Mutating a nanobody against a Caulobacter DUF1801 protein

The starting design is a 123-residue nanobody (VHH) set against a DUF1801 domain-containing protein from Caulobacter, possibly just one domain of it. All structures and binding outcomes here are computed predictions, and none has been measured.

Target: MVQSRAANVDDFMQEVAPERRPALDQLRTLCLRAFGPESECMAFGMPAYGPPKLPWIAFNSQKQHIAFYVGQTAMEAFSARLADIDHGKGCVRWRRPDKMDFDLIADMLEHVRLRTKQDPA

Starting nanobody: QVQLQESGGGLVQAGGSLRLSCAASERLDSIDEMGWFRQAPGREREFLAQISGKGGSTYYAESVKDRTTISRDNAKNTVYLEMNNLNADDTGIYFCAAVEVSDDEDDPFFLYWGQGTQVTVSS

Predicted structure:
Amino acid sequence: MVQSRAANVDDFMQEVAPERRPALDQLRTLCLRAFGPESECMAFGMPAYGPPKLPWIAFNSQKQHIAFYVGQTAMEAFSARLADIDHGKGCVRWRRPDKMDFDLIADMLEHVRLRTKQDPA
Amino acid sequence: QVQLQESGGGLVQAGGSLRLSCAASERLDSIDEMGWFRQAPGREREFLAQISGKGGSTYYAESVKDRTTISRDNAKNTVYLEMNNLNADDTGIYFCAAVEVSDDEDDPFFLYWGQGTQVTVSS
């Protein structure tokens, strides 16, 4: 797992490969829209969103792919839409930034946002 | 898996103090971050305080930092929240949370929650 030493997400974005940066910027925009700028931090070597260092979601530029981490509950809720997308138990992966499904990402983020306002997962 | 059990809630007089406990099923130094949140009726869950498993670094929400302390006792695997000068706005369910970091690139961190403990502040 790639772990950045950047102190904030702005610095993290300067470290990522130029070919991935536009997609990661868009992912960051969606995360900020869902959770607000006060939720953004570096946690565990990656951009993260939620309470400080206790994030509900995160993303990273891994060696072979971009990873979006939303936790197993959200992954299960979206299992039908994830059927043809490379994913793990708690993450969605894209080797090609141009294949990232930002509509899916936005829907998953909204799902997490609504659950954090009602009950803990 | 980490199991978290909160205790210490109940009825408190305005102007008084609370001391909540969160007992963890694992050693605290194997848990990367632990924290406290609360949820008042009809409101969003609010972050209060957190403490790291290693080094014991703390961080506090600005709104409560002047009257709130998070601490830990590694021998008891327990994290505490103390809050002074309580008022009616402090009424709500208080939750403990924990994060464990993993080497598993599919699940690099796990977030755990306790069931919560009710705190009611009366005049």
């Amino acid at each position: 797992m790639v772990q950045s030493r950047a102190a904030n997400v702005d610095d993290f974005m300067q470290e990522v490969a130029p070919e991935r940066r536009p997609a990661l910027d868009q992912l960051r925009t969606l995360c900020l829209r869902a959770f607000g700028p006060e939720s953004e931090c570096m946690a565990f070597g990656m951009p993260a969103y939620g309470p400080p260092k206790l994030p509900w979601i995160a993303f990273n530029s891994q060696k072979q792919h971009i990873a979006f981490y939303v936790g197993q509950t959200a992954m299960e809720a979206f299992s039908a839409r994830l059927a043809d997308i490379d994913h793990g138990k708690g993450c969605v992966r894209w080797r090609r930034p141009d294949k990232m499904d930002f509509d899916l990402i936005a829907d998953m983020l909204e799902h997490v946002r609504l659950r954090t306002k009602q009950d803990p997962a | 898996q980490v199991q978290l059990q909160e205790s210490g809630g109940g009825l408190v007089q305005a102007g008084g103090s609370l001391r909540l406990s969160c007992a963890a099923s694992e050693r605290l130094d194997s848990i990367d971050e632990m924290g406290w949140f609360r949820q008042a009726p009809g409101r969003e869950r609010e972050f209060l305080a957190q403490i790291s498993g290693k080094g014991g670094s703390t961080y506090y929400a600005e709104s409560v930092k002047d009257r709130t302390t998070i601490s830990r006792d590694n021998a008891k695997n327990t994290v505490y929240l103390e809050m002074n000068n309580l008022n009616a706005d402090d009424t709500g369910i208080y939750f403990c949370a924990a994060v464990e970091v993993s080497d598993d690139e599919d699940d690099p961190f796990f977030l755990y929650w306790g069931q919560g403990t009710q705190v009611t502040v009366s005049s």

Numbering runs sequentially along each chain, without an antibody scheme. CDR3 lies across a largely hydrophobic surface, with its V99, V101, P108 and F109 covering target residues that include F44, M46 and Y69. Its D106 forms a salt bridge with target R93. Nearby, CDR1's E33 and framework residues F37 and F47 meet the target's P51–L54 loop, while framework E44 pairs with target K117.

Every mutation is made in the nanobody, and each design is compared with the template, meaning the best design so far.

1. F110Q is predicted to boost binding. This CDR3 position only grazes target Q72, before and after, so the contacts don't explain the gain. A polar amide may suit the edge of the interface better than an aromatic ring with little to cover. Q110 enters the template.

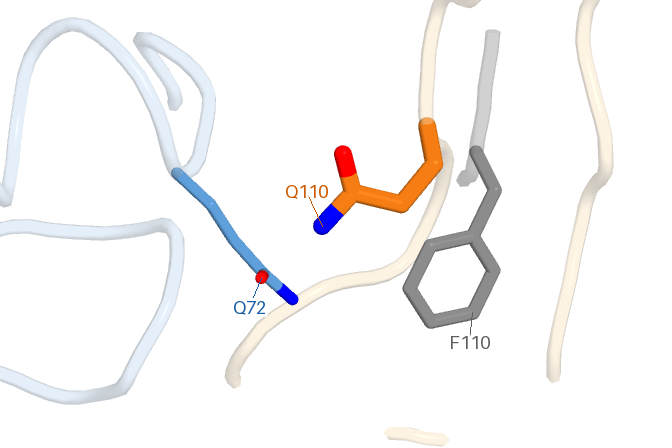
F110Q beside target Q72, with the old side chain in gray, the new one in orange and the target in blue. Only one of the repeated predictions is pictured each time, with dashes for its possible hydrogen bonds; the text goes by what most predictions agree on, which may be fewer bonds.

2. P108V is inferior by the score. The CDR3 proline rests on target M1 and Y69. Valine keeps both and adds target M46, while the binder's F109 picks up target W56. Since extra packing doesn't help, proline's restraint on the loop backbone may be what matters.

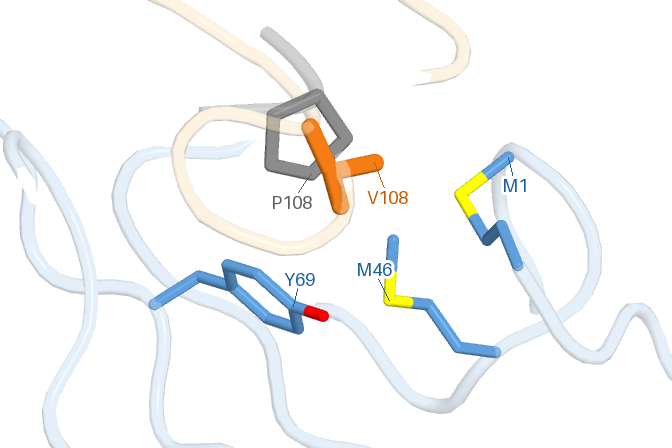
P108V with target M1, M46 and Y69.

3. P108F is predicted to diminish binding. The ring reaches target F44 and M46 as well as M1 and Y69. However, hydrogen bonds from binder Q39 to the target K117 backbone and from binder D107 to target Q72 disappear, although binder Q1 now bonds to Q72. The bulk seems to unsettle other contacts.

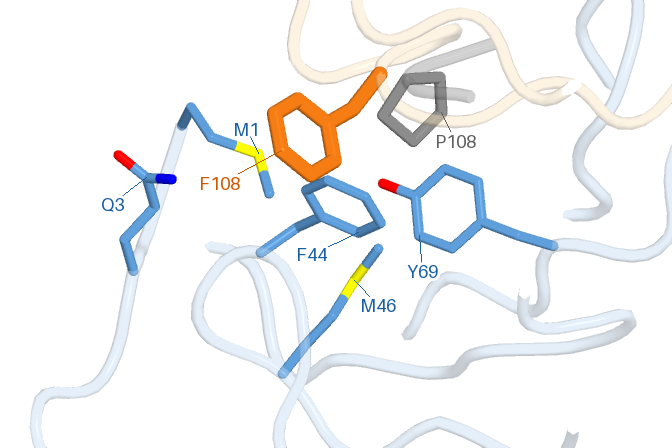
P108F among target M1, F44, M46 and Y69.

4. M34W is predicted to be deleterious. The CDR1 methionine only brushes target L54, and tryptophan finds no lasting partner. Binder E33 and Q50 both lose their packing on L54. Position 34 usually points into a nanobody's core, so a large ring could distort the surface around it.

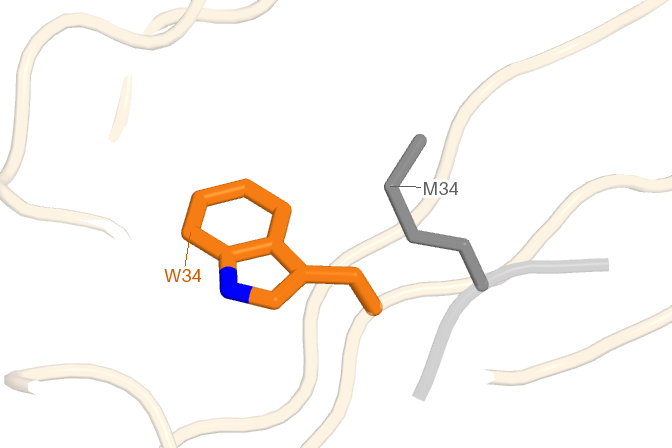
M34W, with no target residue near enough to draw.

5. P108T scores as inferior to the template. Threonine leaves target M1 and Y69 and merely skims target K89. Binder D106 loses its hold on target G88, G90 and C91, which suggests that the loop sits differently without proline.

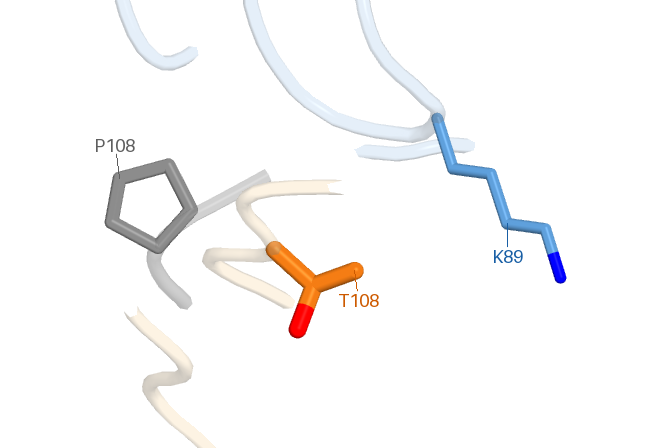
P108T near target K89, with the old binder overlaid on the new pose.

6. V101L is predicted to weaken binding. Either side chain at this CDR3 position lies against target F44, so the contacts offer no explanation. The longer leucine reaches no new partner.

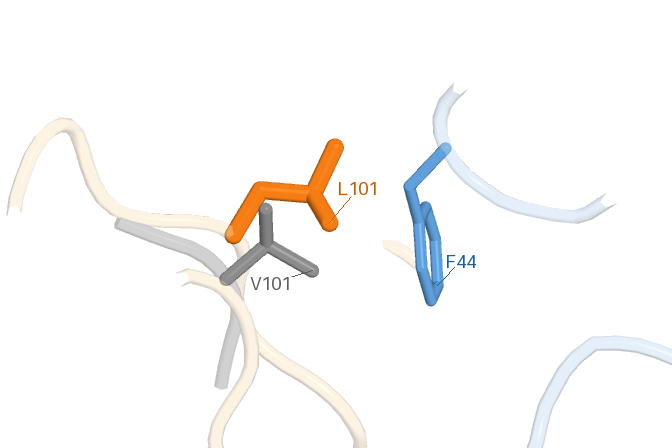
V101L against target F44.

7. E33A comes out inferior by the score. Alanine still touches target K53 and L54, as glutamate does. It may simply offer this loop too little side chain, though the unchanged partners leave the cause open.

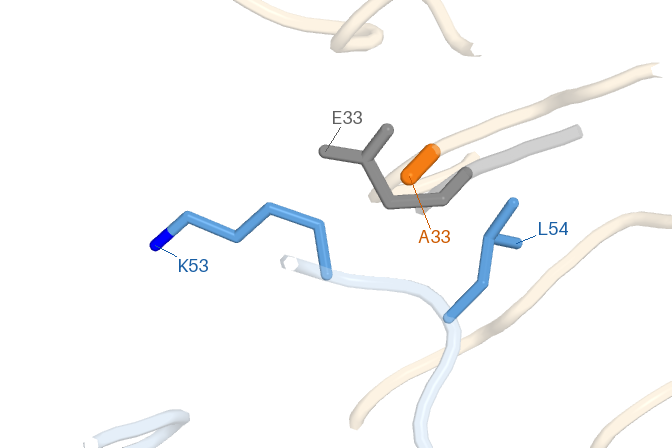
E33A beside target K53 and L54.

8. F109L is predicted to be beneficial. Phenylalanine sits on target P55, A58 and Y69, whereas leucine settles against F44, M46 and Y69, and the nanobody shifts. Binder Q1 now hydrogen-bonds to target Q72, and binder R45 to the target R115 backbone. In exchange, binder Q39 and Q50 lose their bonds to the target backbone, and E33 leaves target L54. The smaller hydrophobe probably allows a better overall seating, and L109 is carried forward.

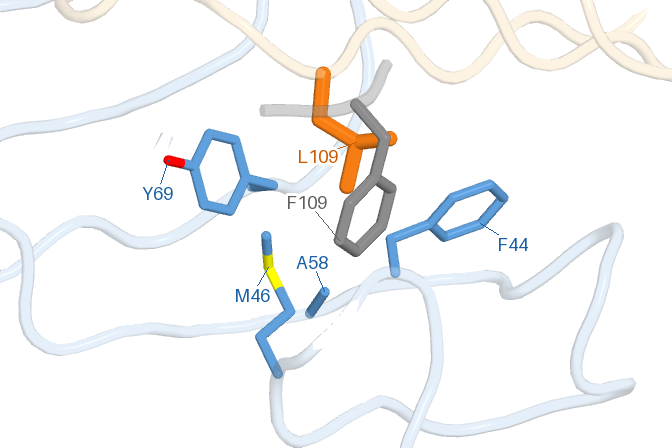
F109L with target F44, M46, A58 and Y69, the old binder overlaid on the new pose.

9. P108L is predicted to diminish binding sharply. Leucine loses target M1 and hardly reaches Y69. Its neighbors suffer too: binder D107 loses its hydrogen bond to the target G90 backbone, L109 comes off target M46, and Q110 loses a bond to target Q72. Hydrophobicity alone apparently cannot replace proline.

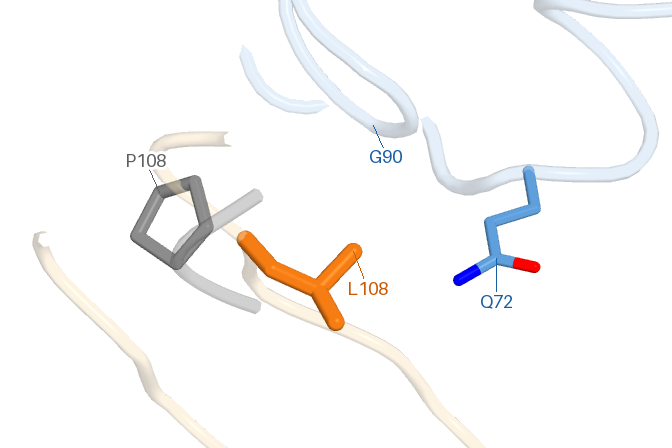
P108L with target Q72 and G90, the old binder overlaid on the new pose.

10. E33T is superior by the score. In this template glutamate contacts only target K53, while threonine also reaches L54. That comes despite binder Q110 and Y112 losing hydrogen bonds to target Q72. Alanine touched the same pair in the earlier pose without benefit, so threonine's compact, branched shape may fill the space better. T33 joins the template.

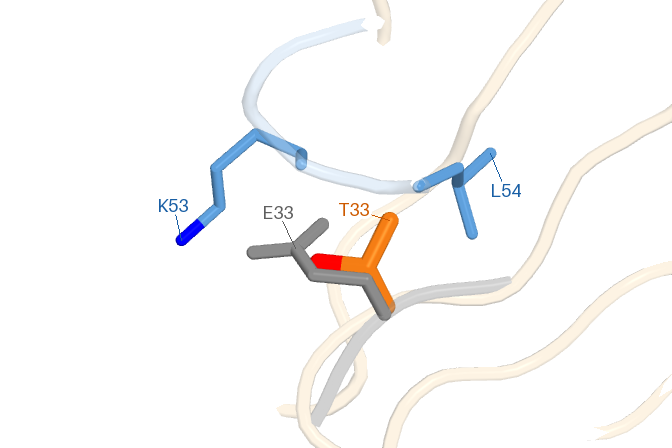
E33T next to target K53 and L54.

11. P108F, on the updated template, is predicted to be deleterious. Phenylalanine keeps target M1 and Y69 and adds M46, and new packing appears elsewhere, including binder F47 on target L54. These gains don't account for the result, which again points to a backbone role for proline.

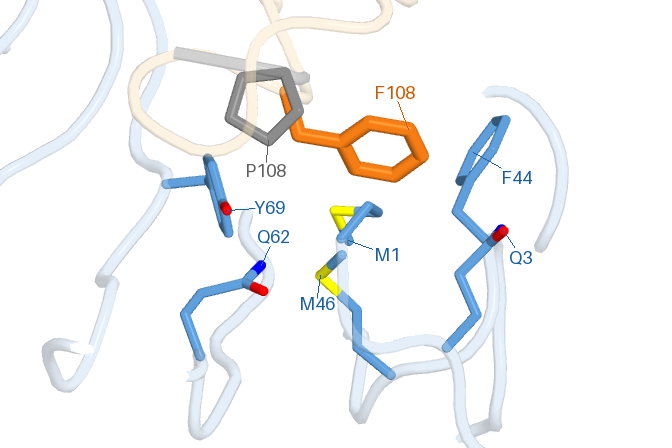
P108F surrounded by target M1, F44, M46 and Y69.

12. L111H is predicted to reduce binding. The CDR3 leucine lies on target I57 and Y69 and makes a backbone hydrogen bond with target Q72. Histidine instead stacks up against target W56 and hydrogen-bonds to it. The pose moves, taking binder Q1 off target Q72 and T33 off target K53. The new polar bonds seem a poor trade for leucine's hydrophobic fit.

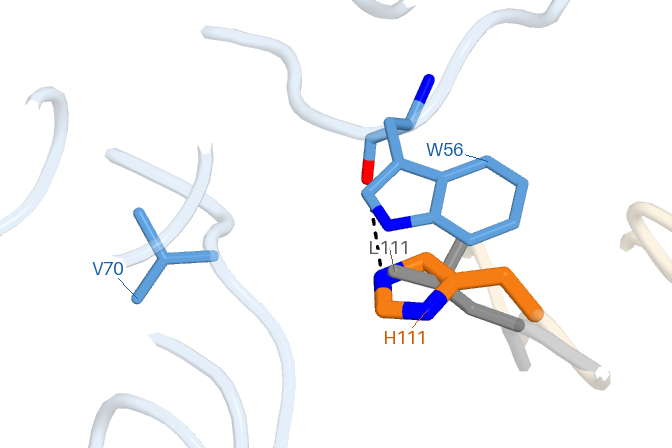
L111H with target W56 and V70, the old binder overlaid on the new pose.

13. V99L is far inferior by the score. Valine, early in CDR3, sits against target F44 and L54, and leucine extends to P55 as well. The nanobody shifts and gains a salt bridge from its D104 to target K89, but its Q1 and T33 lose target Q72 and K53, respectively. The longer side chain may be wedging the binder out of position.

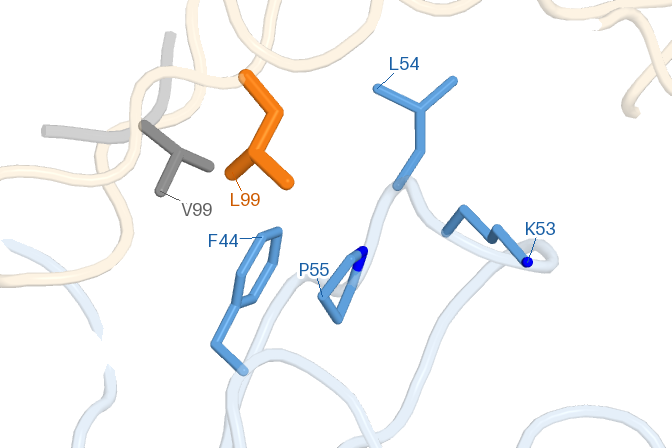
V99L among target F44, K53, L54 and P55.

14. Q110Y is predicted to lower binding. Glutamine now only skirts target K89 and G90, whereas tyrosine presses against both. Closer contact brings no reward. Together with the original phenylalanine, this suggests that an aromatic ring is a poor match for this polar edge.

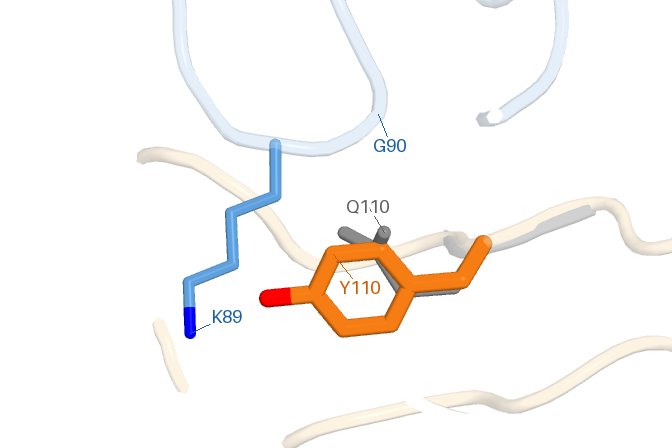
Q110Y against target K89 and G90.

15. L109I is predicted to be strongly deleterious. Isoleucine retains target F44, M46 and Y69 and adds M1, so the contacts don't explain the drop. Branching next to the backbone may strain the loop or spoil a fit that leucine achieves.

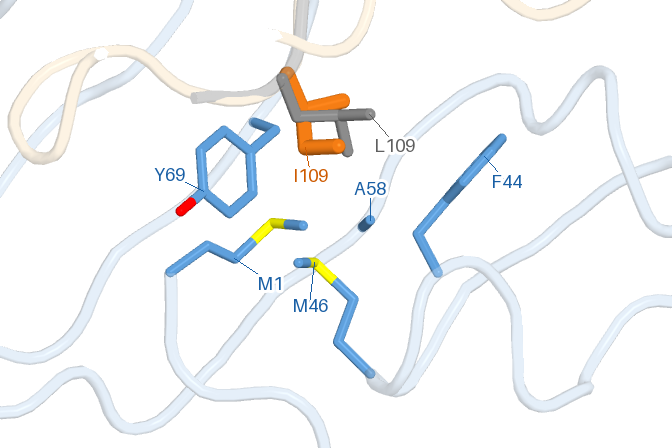
L109I with target M1, F44, M46, A58 and Y69.

16. L109F, restoring the starting residue, is predicted to diminish binding greatly. The ring keeps target F44 and Y69 but trades M46 for P55, I57 and A58. The pose shifts, and the hydrogen bonds from binder Q1 to target Q72 and from binder R45 to the target R115 backbone vanish. Both arrived with leucine, supporting the idea that this side chain sets how the nanobody sits.

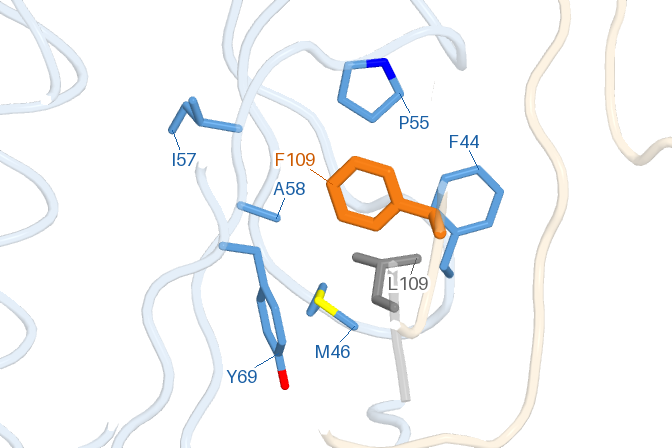
L109F with target F44, M46, P55, I57, A58 and Y69, shown close up.

17. P108G proves much inferior by the score. Glycine makes only glancing contact with target M1 and Y69. It removes both proline's packing surface and its rigidity, and either loss could contribute.

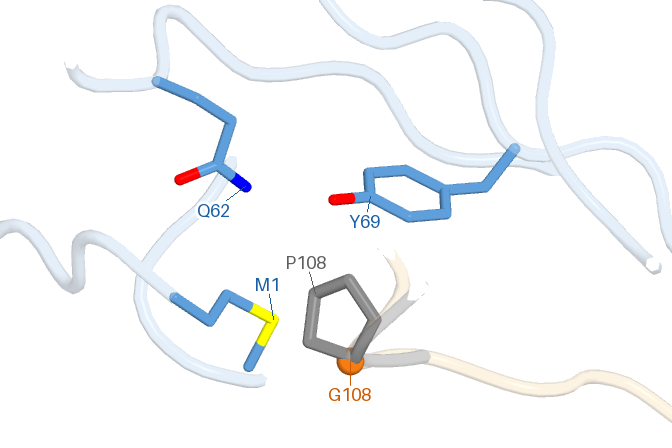
P108G near target M1, Q62 and Y69.

The best design overall is design 10, which combines E33T, F109L and F110Q. It is far superior to the start by the score, and its interface is predicted with confidence.

Final nanobody: QVQLQESGGGLVQAGGSLRLSCAASERLDSIDTMGWFRQAPGREREFLAQISGKGGSTYYAESVKDRTTISRDNAKNTVYLEMNNLNADDTGIYFCAAVEVSDDEDDPLQLYWGQGTQVTVSS

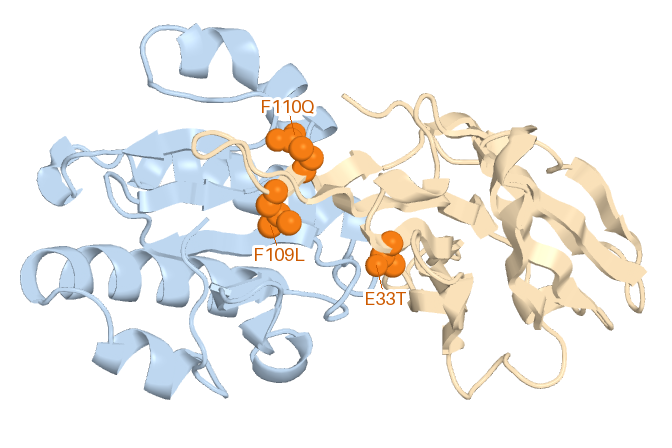
The whole final complex, with the target in pale blue, the nanobody in pale orange and side chains that differ from the start as orange spheres.

For this target, the predictions favor a CDR3 that covers the hydrophobic surface with closely fitted, modestly sized side chains. That means binder valines at 99 and 101 against target F44, proline at 108 on target M1 and Y69, leucine at 109 on target F44, M46 and Y69, and leucine at 111 on target I57 and Y69. At the edges, they favor threonine at binder position 33 beside target K53 and L54, and polar glutamine at 110.

Polar contacts surround this core in the final model: binder D32 with target K53, E44 with target K117, R45 with the target's R115–T116 backbone, D107 with its K89–G90 backbone, and Q1 with target Q72. None of these binder positions is mutated here, so their individual worth is unknown.

The predictions argue against replacing the binder's P108, lengthening V99 or V101, or using isoleucine or phenylalanine at 109. They also disfavor aromatics at 110, histidine at 111, alanine at 33 and tryptophan at 34. Touching more of the target often accompanies weaker predicted binding, so side-chain shape and loop geometry appear to be better guides than added contact.